The target was the DUF4810 domain-containing protein from Aliiglaciecola litoralis.

Target sequence: MYYWGNYSSTLYHYKKNLTDEKLAEHKKSLLEIITKSNELELNTPPGVYAELGYIYYNAGDFIKAEEYISLEAKTYPESQYFMNQILLKINENK

Starting nanobody, numbered sequentially along the chain: QVQLVESGGGLVQAGGSLRLSCAVSGRPSSNYAMGWFRQAPGKEREFVATISPSGELTLYADSVKGRFTISRDTAKNMVFLQMNSLKIEDTALYYCAVPLNRGLWFSEEPSAYNYWGQGTQVTVSS

This is the structural model for those sequences.
Amino acid sequence: MYYWGNYSSTLYHYKKNLTDEKLAEHKKSLLEIITKSNELELNTPPGVYAELGYIYYNAGDFIKAEEYISLEAKTYPESQYFMNQILLKINENK
Amino acid sequence: QVQLVESGGGLVQAGGSLRLSCAVSGRPSSNYAMGWFRQAPGKEREFVATISPSGELTLYADSVKGRFTISRDTAKNMVFLQMNSLKIEDTALYYCAVPLNRGLWFSEEPSAYNYWGQGTQVTVSS
């Protein structure tokens, strides 16, 4: 069981209008999901850490990008191959 | 070469608080994850808490969650462990550690950590 909060709404609005404002709203939604999941003693949903990693990667924060991508791979081992490919790409930009 | 020095240990009554410090020297510490481990007499070294290189992400052992807080001060190259509501079972030698690489910042396994301090003793009395 996962807590998704406003994920679908903020993702839709960001993809419809790729502004800094909509990105910040989606990032806030992703962070809220992590906080509420911890409070509910639930795992953060699959992909949430990875999306935050991608947001940080595109912002040039490769340290945070690596941190979130590695946590996704730990939390969801089935994602390890894909996460490892992303980690290689992050290291190429260092 | 990375060197780690813990401080802030001591004797404290149950229910009290202590703040442990870990001073990091050598390579830039802001790019390394940092972990706290503890070892009670006759027991294996156990995970307490870890903080990611940026300081944004933290993980805690279930036994300390809600009572202990890991933090870092990048300006001073220091990592801290604030320990509140201390219990007798928190009595241990506390170590700070840096993992072999920052991609393992989340690791709860001592074997993932290459650099260790000498430890600081925390003793909780009734």
């Amino acid at each position: 069981m996962y807590y998704w909060g406003n994920y679908s709404s903020t993702l839709y609005h960001y993809k419809k209008n790729l502004t800094d404002e909509k990105l910040a709203e989606h990032k806030k939604s992703l962070l809220e999901i992590i906080t509420k999941s911890n409070e509910l003693e639930l795992n953060t949903p699959p992909g949430v850490y990875a999306e935050l990693g991608y947001i940080y990667y595109n912002a040039g924060d490769f340290i945070k990008a690596e941190e979130y991508i590695s946590l996704e791979a730990k939390t969801y081992p089935e994602s390890q191959y894909f996460m490892n490919q992303i980690l290689l790409k992050i290291n190429e930009n260092k | 070469q990375v060197q780690l020095v813990e401080s802030g240990g001591g004797l404290v009554q149950a229910g009290g608080s202590l703040r442990l410090s870990c001073a990091v020297s050598g390579r830039p510490s802001s790019n390394y994850a940092m972990g706290w481990f503890r070892q009670a007499p006759g027991k294996e070294r156990e995970f307490v808490a870890t903080i990611s290189p940026s300081g944004e992400l933290t993980l805690y052992a279930d036994s300390v969650k809600g009572r202990f807080t890991i933090s870092r001060d990048t300006a001073k190259n220091m990592v801290f462990l604030q320990m509140n509501s201390l219990k007798i079972e928190d009595t241990a030698l506390y170590y700070c550690a840096v993992p072999l690489n920052r991609g393992l910042w989340f690791s709860e396994e001592p074997s993932a950590y290459n650099y260790w301090g000498q430890g600081t003793q925390v003793t909780v009395s009734s």

All structures and binding effects described here were computed, and none was measured in a lab.

Mutant 1 combined E56→R in the binder's CDR2 with F106→H in CDR3, and was predicted to be a poorer binder than the starting nanobody. The mutations reversed a charge and made an aromatic side chain more polar. Neither molecule docked convincingly, so no contacts could explain the drop, and the start remained the working design.

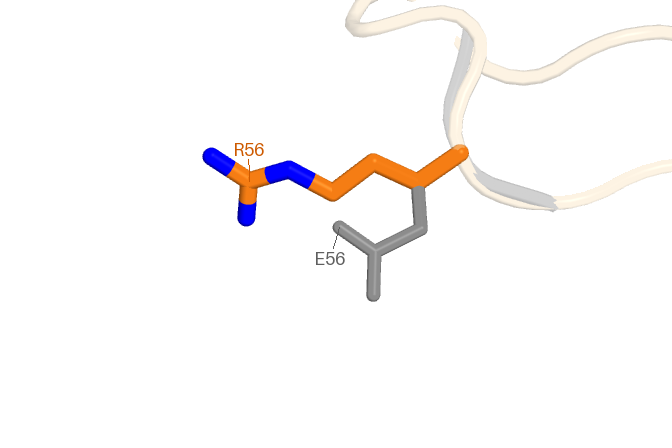
E56→R, with the old binder laid onto the new pose and no target residue near enough to draw; close-ups show old side chains in gray, new ones in orange and target residues in blue. Here and below, any dashes link polar atoms that lie close in one sampled model; the discussion ignores those that don't recur across predictions.

With P53→F in CDR2 and R102→K in CDR3 installed, mutant 2 was expected to be a roughly equivalent binder. A rigid proline gave way to an aromatic ring, while position 102 kept its positive charge. The binding mode stayed uncertain, and neither mutation was kept.

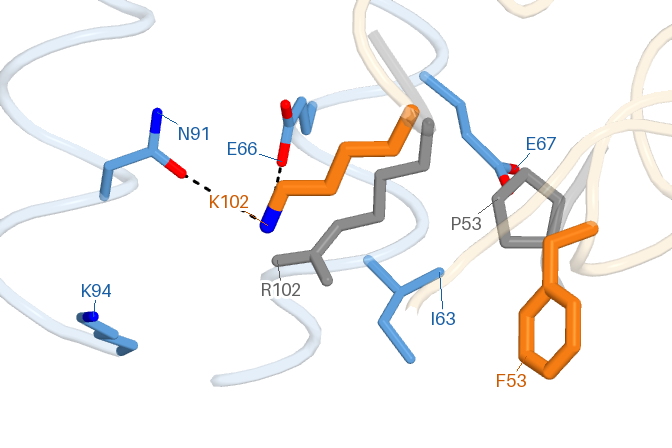
R102→K and P53→F, with target I63, E66, E67, N91 and K94.

When mutant 3 brought in P53→H in CDR2 plus W105→D and F106→Y in CDR3, the modelled hold on the target loosened. Trading tryptophan for a small acid removed a lot of hydrophobic surface, a plausible cost. With three mutations and no reliable docking, though, I couldn't assign the blame.

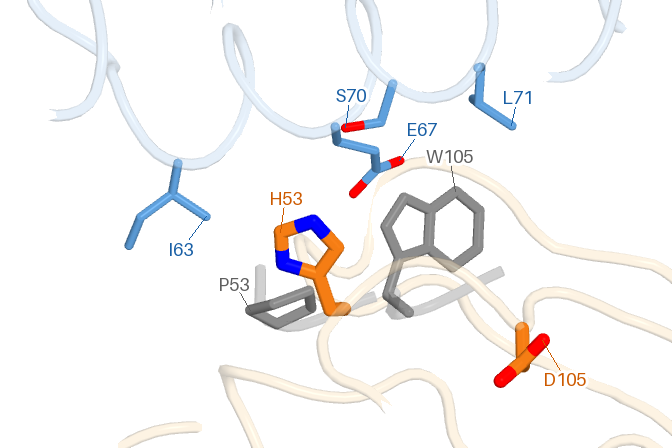
P53→H and W105→D, with target I63, E67, S70 and L71.

In mutant 4, S54→D and E56→F in CDR2, together with F106→Y, appeared to impair predicted binding. This moved an acidic group two places along the binder's loop and put a ring where it had been. Again there was no trustworthy interface to inspect.

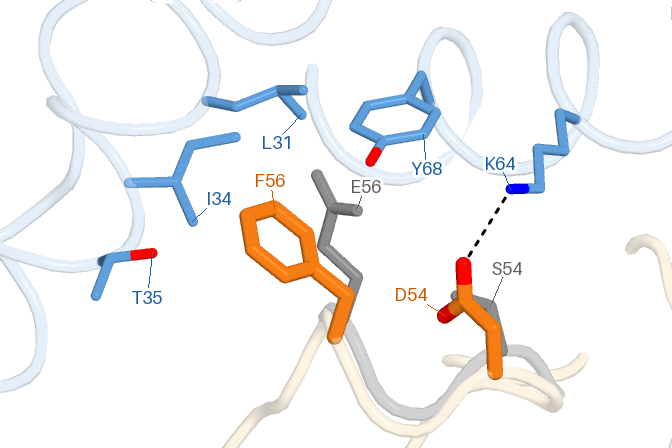
E56→F and S54→D, with the old binder laid onto the new pose, near target L31, I34, T35, K64 and Y68.

Against the working design, S52→Y and S54→L were predicted to leave mutant 5 a weaker binder. Two small polar CDR2 residues became bulky ones. Crowding or lost hydrogen bonding could have been responsible, but the placement was too doubtful to tell.

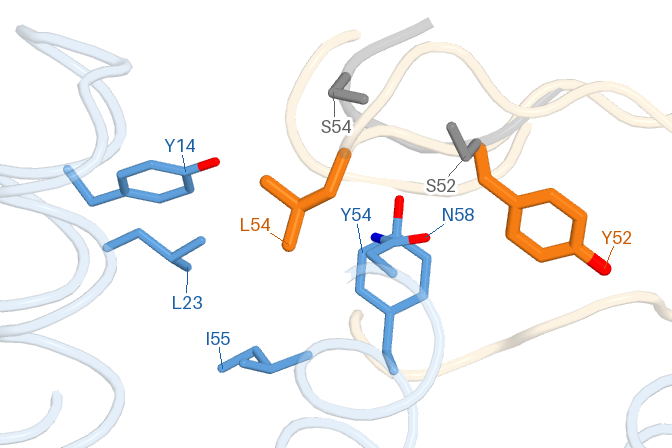
S54→L and S52→Y, with the old binder laid onto the new pose, near target Y14, L23, Y54, I55 and N58.

With only S54→A installed, mutant 6 came out as an inferior binder in the prediction. Alanine is essentially serine without the hydroxyl, so this hinted that the hydroxyl at binder position 54 mattered, even though no partner for it could yet be identified.

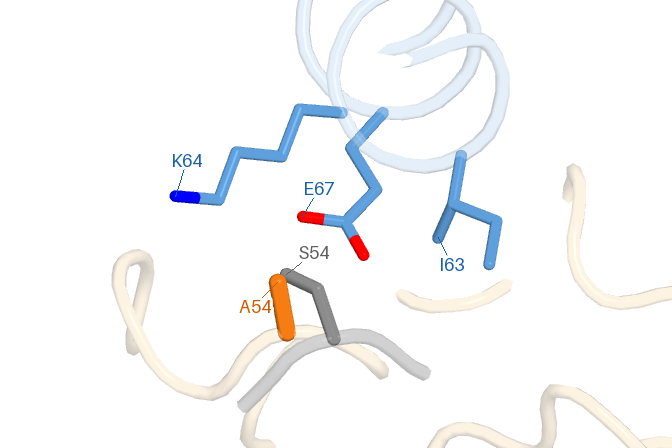
S54→A, with target I63, K64 and E67.

Mutant 7 carried N31→I in CDR1, S52→H in CDR2 and W105→K in CDR3, and its computed grip on the target slackened. It was the second mutant to lose ground while swapping binder W105 for a charged residue. Both had other mutations and neither docked clearly, so that was only suggestive.

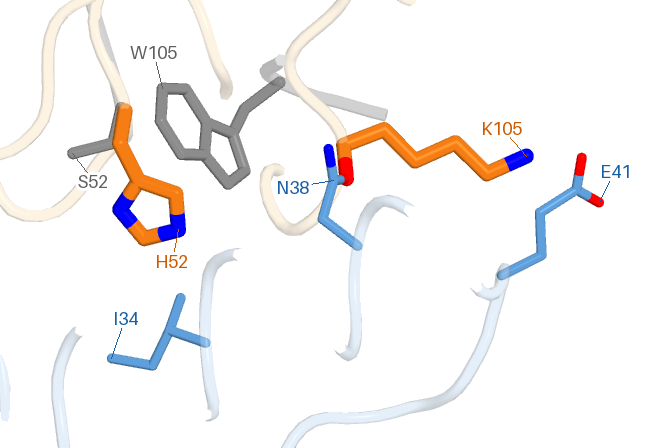
W105→K and S52→H, with the old binder laid onto the new pose, near target I34, N38 and E41.

E56→L and L57→T, adjacent in CDR2, appeared to reduce modelled binding in mutant 8. Position 56 lost its charge, and position 57 became smaller and more polar. The complex remained ill defined, and the starting nanobody was still the working design.

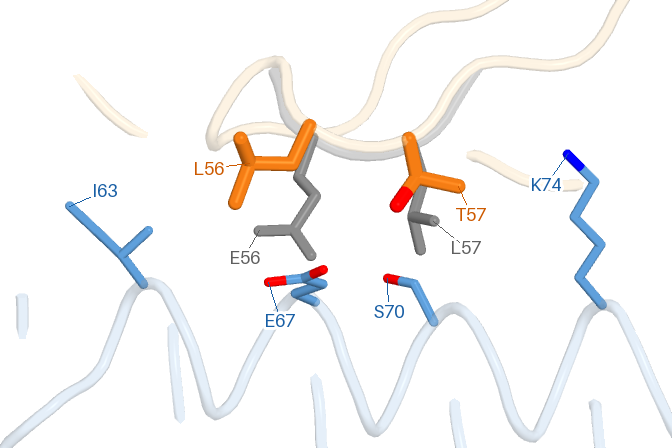
E56→L and L57→T, with the old binder laid onto the new pose, near target I63, E67, S70 and K74.

G103→I in CDR3 was predicted to make mutant 9 a better binder. For the first time the nanobody settled into a credible position, yet the new isoleucine only grazed target E66 and S70. So little contact hardly explained the gain. My inference was that replacing a flexible glycine with a β-branched residue restricted the loop to a more useful shape. This became the working design.

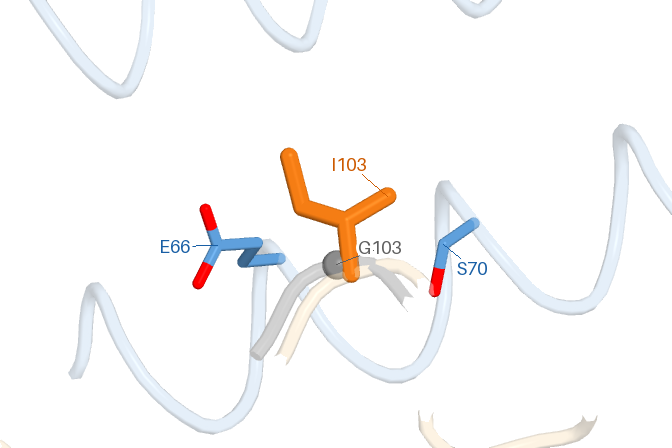
G103→I, with target E66 and S70.

With P53→W, F106→H and the CDR3 mutation S107→K installed, mutant 10 was computed to be about as good as the working design. Binder P53 had rested against target E67, whereas the tryptophan lay against target I63 and made a backbone hydrogen bond to E67. H106 touched target S70 and K74, as the phenylalanine had, and neither residue at 107 made lasting contact. Binder L59 also picked up target L71 and K74, and binder I103 reached target L87. The extra contacts brought no net predicted benefit, and the mutant was set aside.

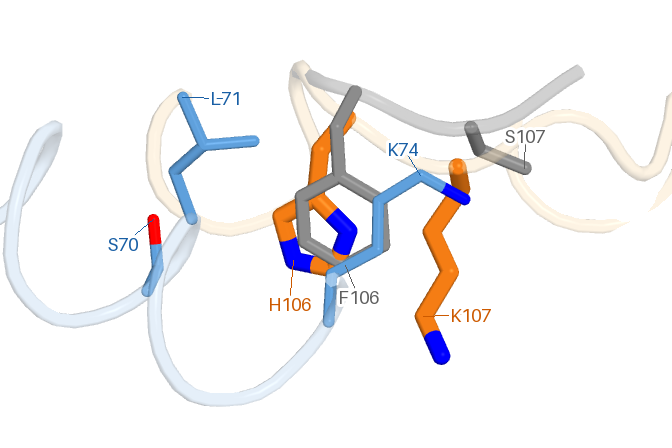
F106→H and S107→K, with target S70, L71 and K74.

Once P53→L, S54→K and R102→Y were present in mutant 11, the predicted hold loosened sharply. The defined binding mode vanished too. In the working design, binder P53 had touched target E67, while binder S54 sat against target K64 and hydrogen bonded to E67 through both backbone and side chain. Binder R102 had formed a salt bridge with target E66, despite lying near the like-charged target K94.

Tyrosine could not make that salt bridge, and a lysine at 54 would have put a long, positive side chain beside target K64. Either might have hurt, as might the leucine. The serine's hydrogen bonding did offer a possible reason for the earlier S54→A result.

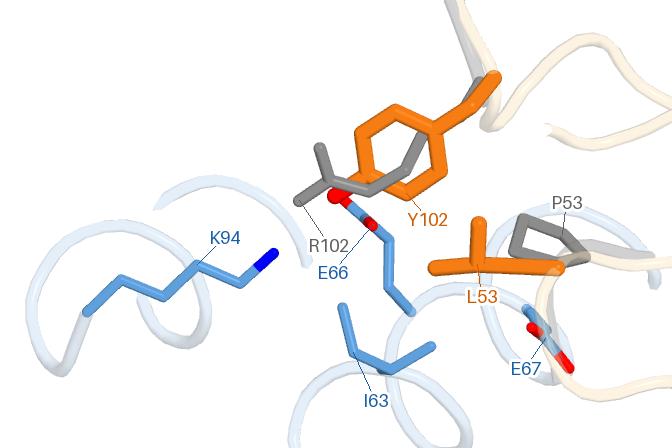
R102→Y and P53→L, with the mutant laid onto the earlier design's pose, near target I63, E66, E67 and K94.

In mutant 12, P53→W with E108→R in CDR3 appeared to impair computed binding. Binder P53 had contacted target E67, and binder E108 had formed a salt bridge with target K74, but the mutant could no longer be placed reliably. Arginine would have turned that attraction into repulsion in this arrangement. That seemed the likelier cause, since W53 had been accommodated in mutant 10, but it was not tested alone.

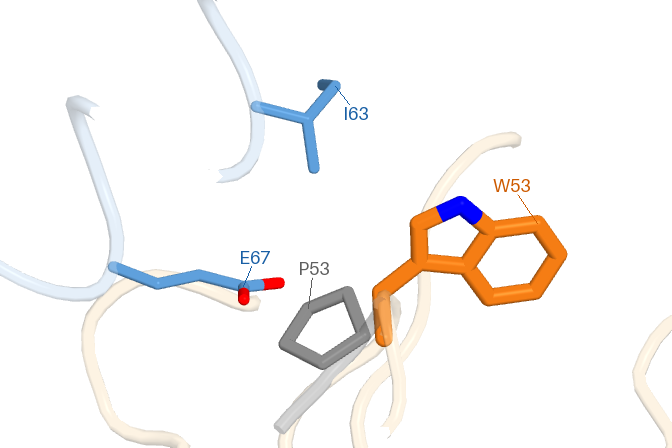
P53→W, with target I63 and E67.

Against the working design, L57→E was predicted to leave mutant 13 a far poorer binder. The binder's leucine had nestled against target E67, Y68 and L71, and with glutamate there the docking became uncertain. A carboxylate was probably ill suited to that largely nonpolar patch, particularly with an acidic target residue beside it.

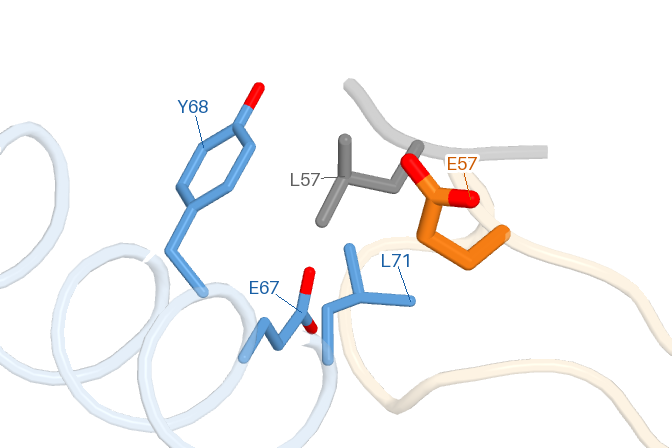
L57→E, with target E67, Y68 and L71.

With P53→W, F106→H and the CDR3 mutation N114→D installed, mutant 14 proved a superior binder in the model. W53 again replaced proline's contact with packing against target I63 and a backbone hydrogen bond to target E67. H106 kept target S70 and K74 and added L71, while binder L59 gained target L71 and K74.

Position 114 had no persistent target contact before or after. This mutant differed from mutant 10 only at 107 and 114, neither of which engaged the target steadily, so the contacts did not really explain why it fared better. All three mutations went into the working design.

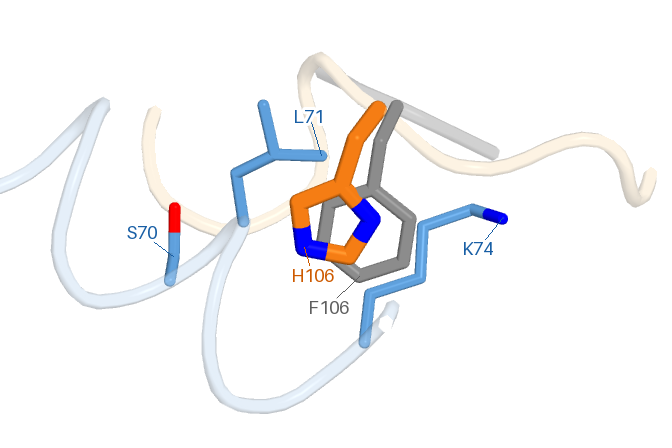
F106→H, with target S70, L71 and K74.

When mutant 15 introduced W53→F and E108→R, the expected hold on the target tightened greatly. F53 kept the tryptophan's contact with target I63 and its backbone hydrogen bond to target E67. Binder position 108, however, gave up its packing and salt bridge with target K74. The arginine instead hydrogen bonded to the backbone of target N38 and lay against target E41, an acidic neighbor suited to its charge.

The whole nanobody had shifted toward the target helix carrying L31 to E39. Binder E56 left target Y68 for L31, binder L57 left target E67 and gained I34, binder L59 reached target E39, and binder S52 lost its packing against target E67. E108→R had been part of a predicted loss in mutant 12, so its value apparently depended on the surrounding residues, perhaps on whether they allowed this shift. Both mutations were kept, with the credit shared.

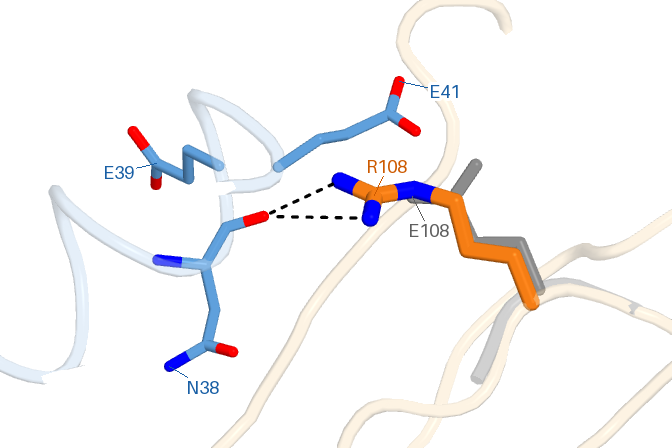
E108→R, with the old binder laid onto the new pose, near target N38, E39 and E41.

F53→P and H106→F restored two starting residues in mutant 16, and appeared to impair predicted binding severely. Binder F53 had supplied the contact with target I63 and the backbone hydrogen bond to target E67. In the shifted arrangement, binder H106 had lain against target N38 and hydrogen bonded to it. The mutant had no dependable placement at all.

Proline lacks a backbone NH and constrains the loop, and phenylalanine has no polar side-chain atoms to offer an asparagine, so either could have contributed. Like mutant 12, this one paired R108 with F106, which hinted that the arginine worked best alongside the histidine.

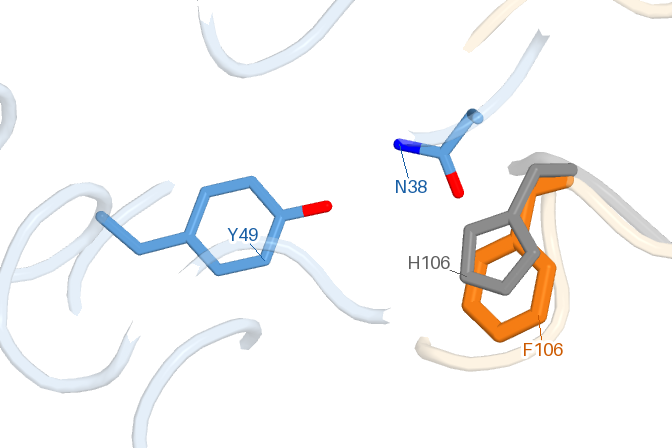
H106→F, with the mutant laid onto the earlier design's pose, near target N38 and Y49.

S52→N in CDR2 and L104→I in CDR3 were predicted to make mutant 17 a stronger binder than the working design. Binder S52 had only brushed target E67, but the asparagine packed against it and hydrogen bonded to both E67 and Y68. Position 104 stayed peripheral, with leucine skimming target L71, K74 and T75, and isoleucine just the first two. Nearby, binder S54 gained a hydrogen bond to target Y68, and binder L57 reached target L31.

The contacts pointed toward the asparagine, whose amide extends a little beyond a serine hydroxyl and can both donate and accept hydrogen bonds. No mutant separated the two mutations, however, and both joined the working design.

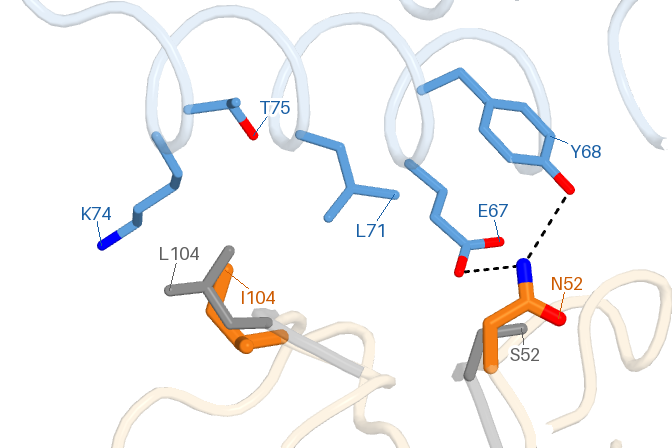
S52→N and L104→I, with target E67, Y68, L71, K74 and T75.

With L57→Q installed, mutant 18 was computed to be a markedly inferior binder. The binder's leucine had been tucked against target L31, I34 and Y68, and glutamine left the complex poorly defined. Glutamine is similar in size and uncharged, so together with L57→E this suggested that polarity itself was the problem at this position.

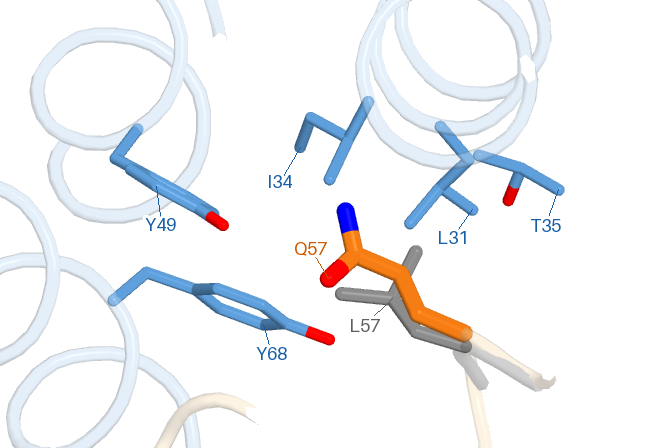
L57→Q, with the mutant laid onto the earlier design's pose, near target L31, I34, T35, Y49 and Y68.

The best design overall was mutant 17, which differed from the start by S52→N, P53→F, G103→I, L104→I, F106→H, E108→R and N114→D. It was predicted to bind far better than the starting nanobody, with a well-defined modelled interface.

Final sequence: QVQLVESGGGLVQAGGSLRLSCAVSGRPSSNYAMGWFRQAPGKEREFVATINFSGELTLYADSVKGRFTISRDTAKNMVFLQMNSLKIEDTALYYCAVPLNRIIWHSREPSAYDYWGQGTQVTVSS

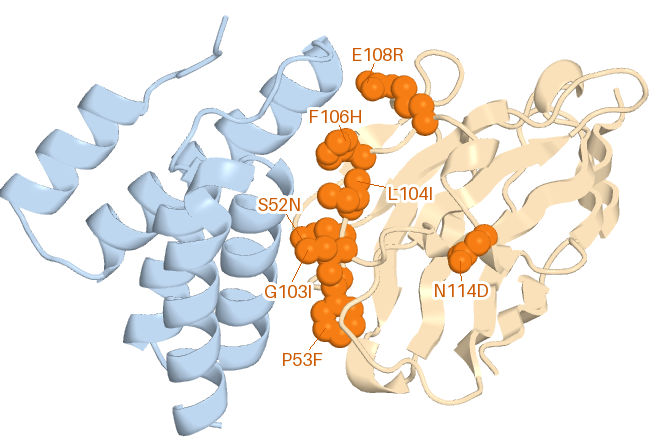
The whole final complex, with the target in pale blue, the binder in pale orange and side chains that differ from the start as orange spheres.

For this target, the predictions favored hydrophobic side chains against the nonpolar faces of two helices. The clearest case was binder L57, against target L31, I34 and Y68. Binder W105 covered target I34, N38 and L71 and hydrogen bonded to Y49. Binder I103, a predicted gain on its own over glycine, ended up against target L71 and K74, while the aromatic binder F53 covered target I63.

Around those, the models favored polar groups with specific partners. Binder N52 and S54, both small and neutral, hydrogen bonded to target E67 and Y68. Binder E56 lay against target L31, Y56 and K64 and hydrogen bonded to Y56 and Y68, and binder N101 hydrogen bonded to target K74. On the side bearing target N38, E39 and E41, binder H106 and L59 supplied packing and basic residues fitted well: binder R108 reached the N38 backbone and E41, and the binder's framework K65 formed a salt bridge with E39.

The predictions argued most directly against a polar or charged residue at binder position 57 and against removing the hydroxyl at 54. Replacing binder E56, putting a charge at 105, placing a ring at 52, or restoring P53 and F106 together also looked unfavorable, though only as parts of combined mutants. Arginine at 108 was favored only in the design that also carried F53 and H106, so I would not expect it to transfer on its own.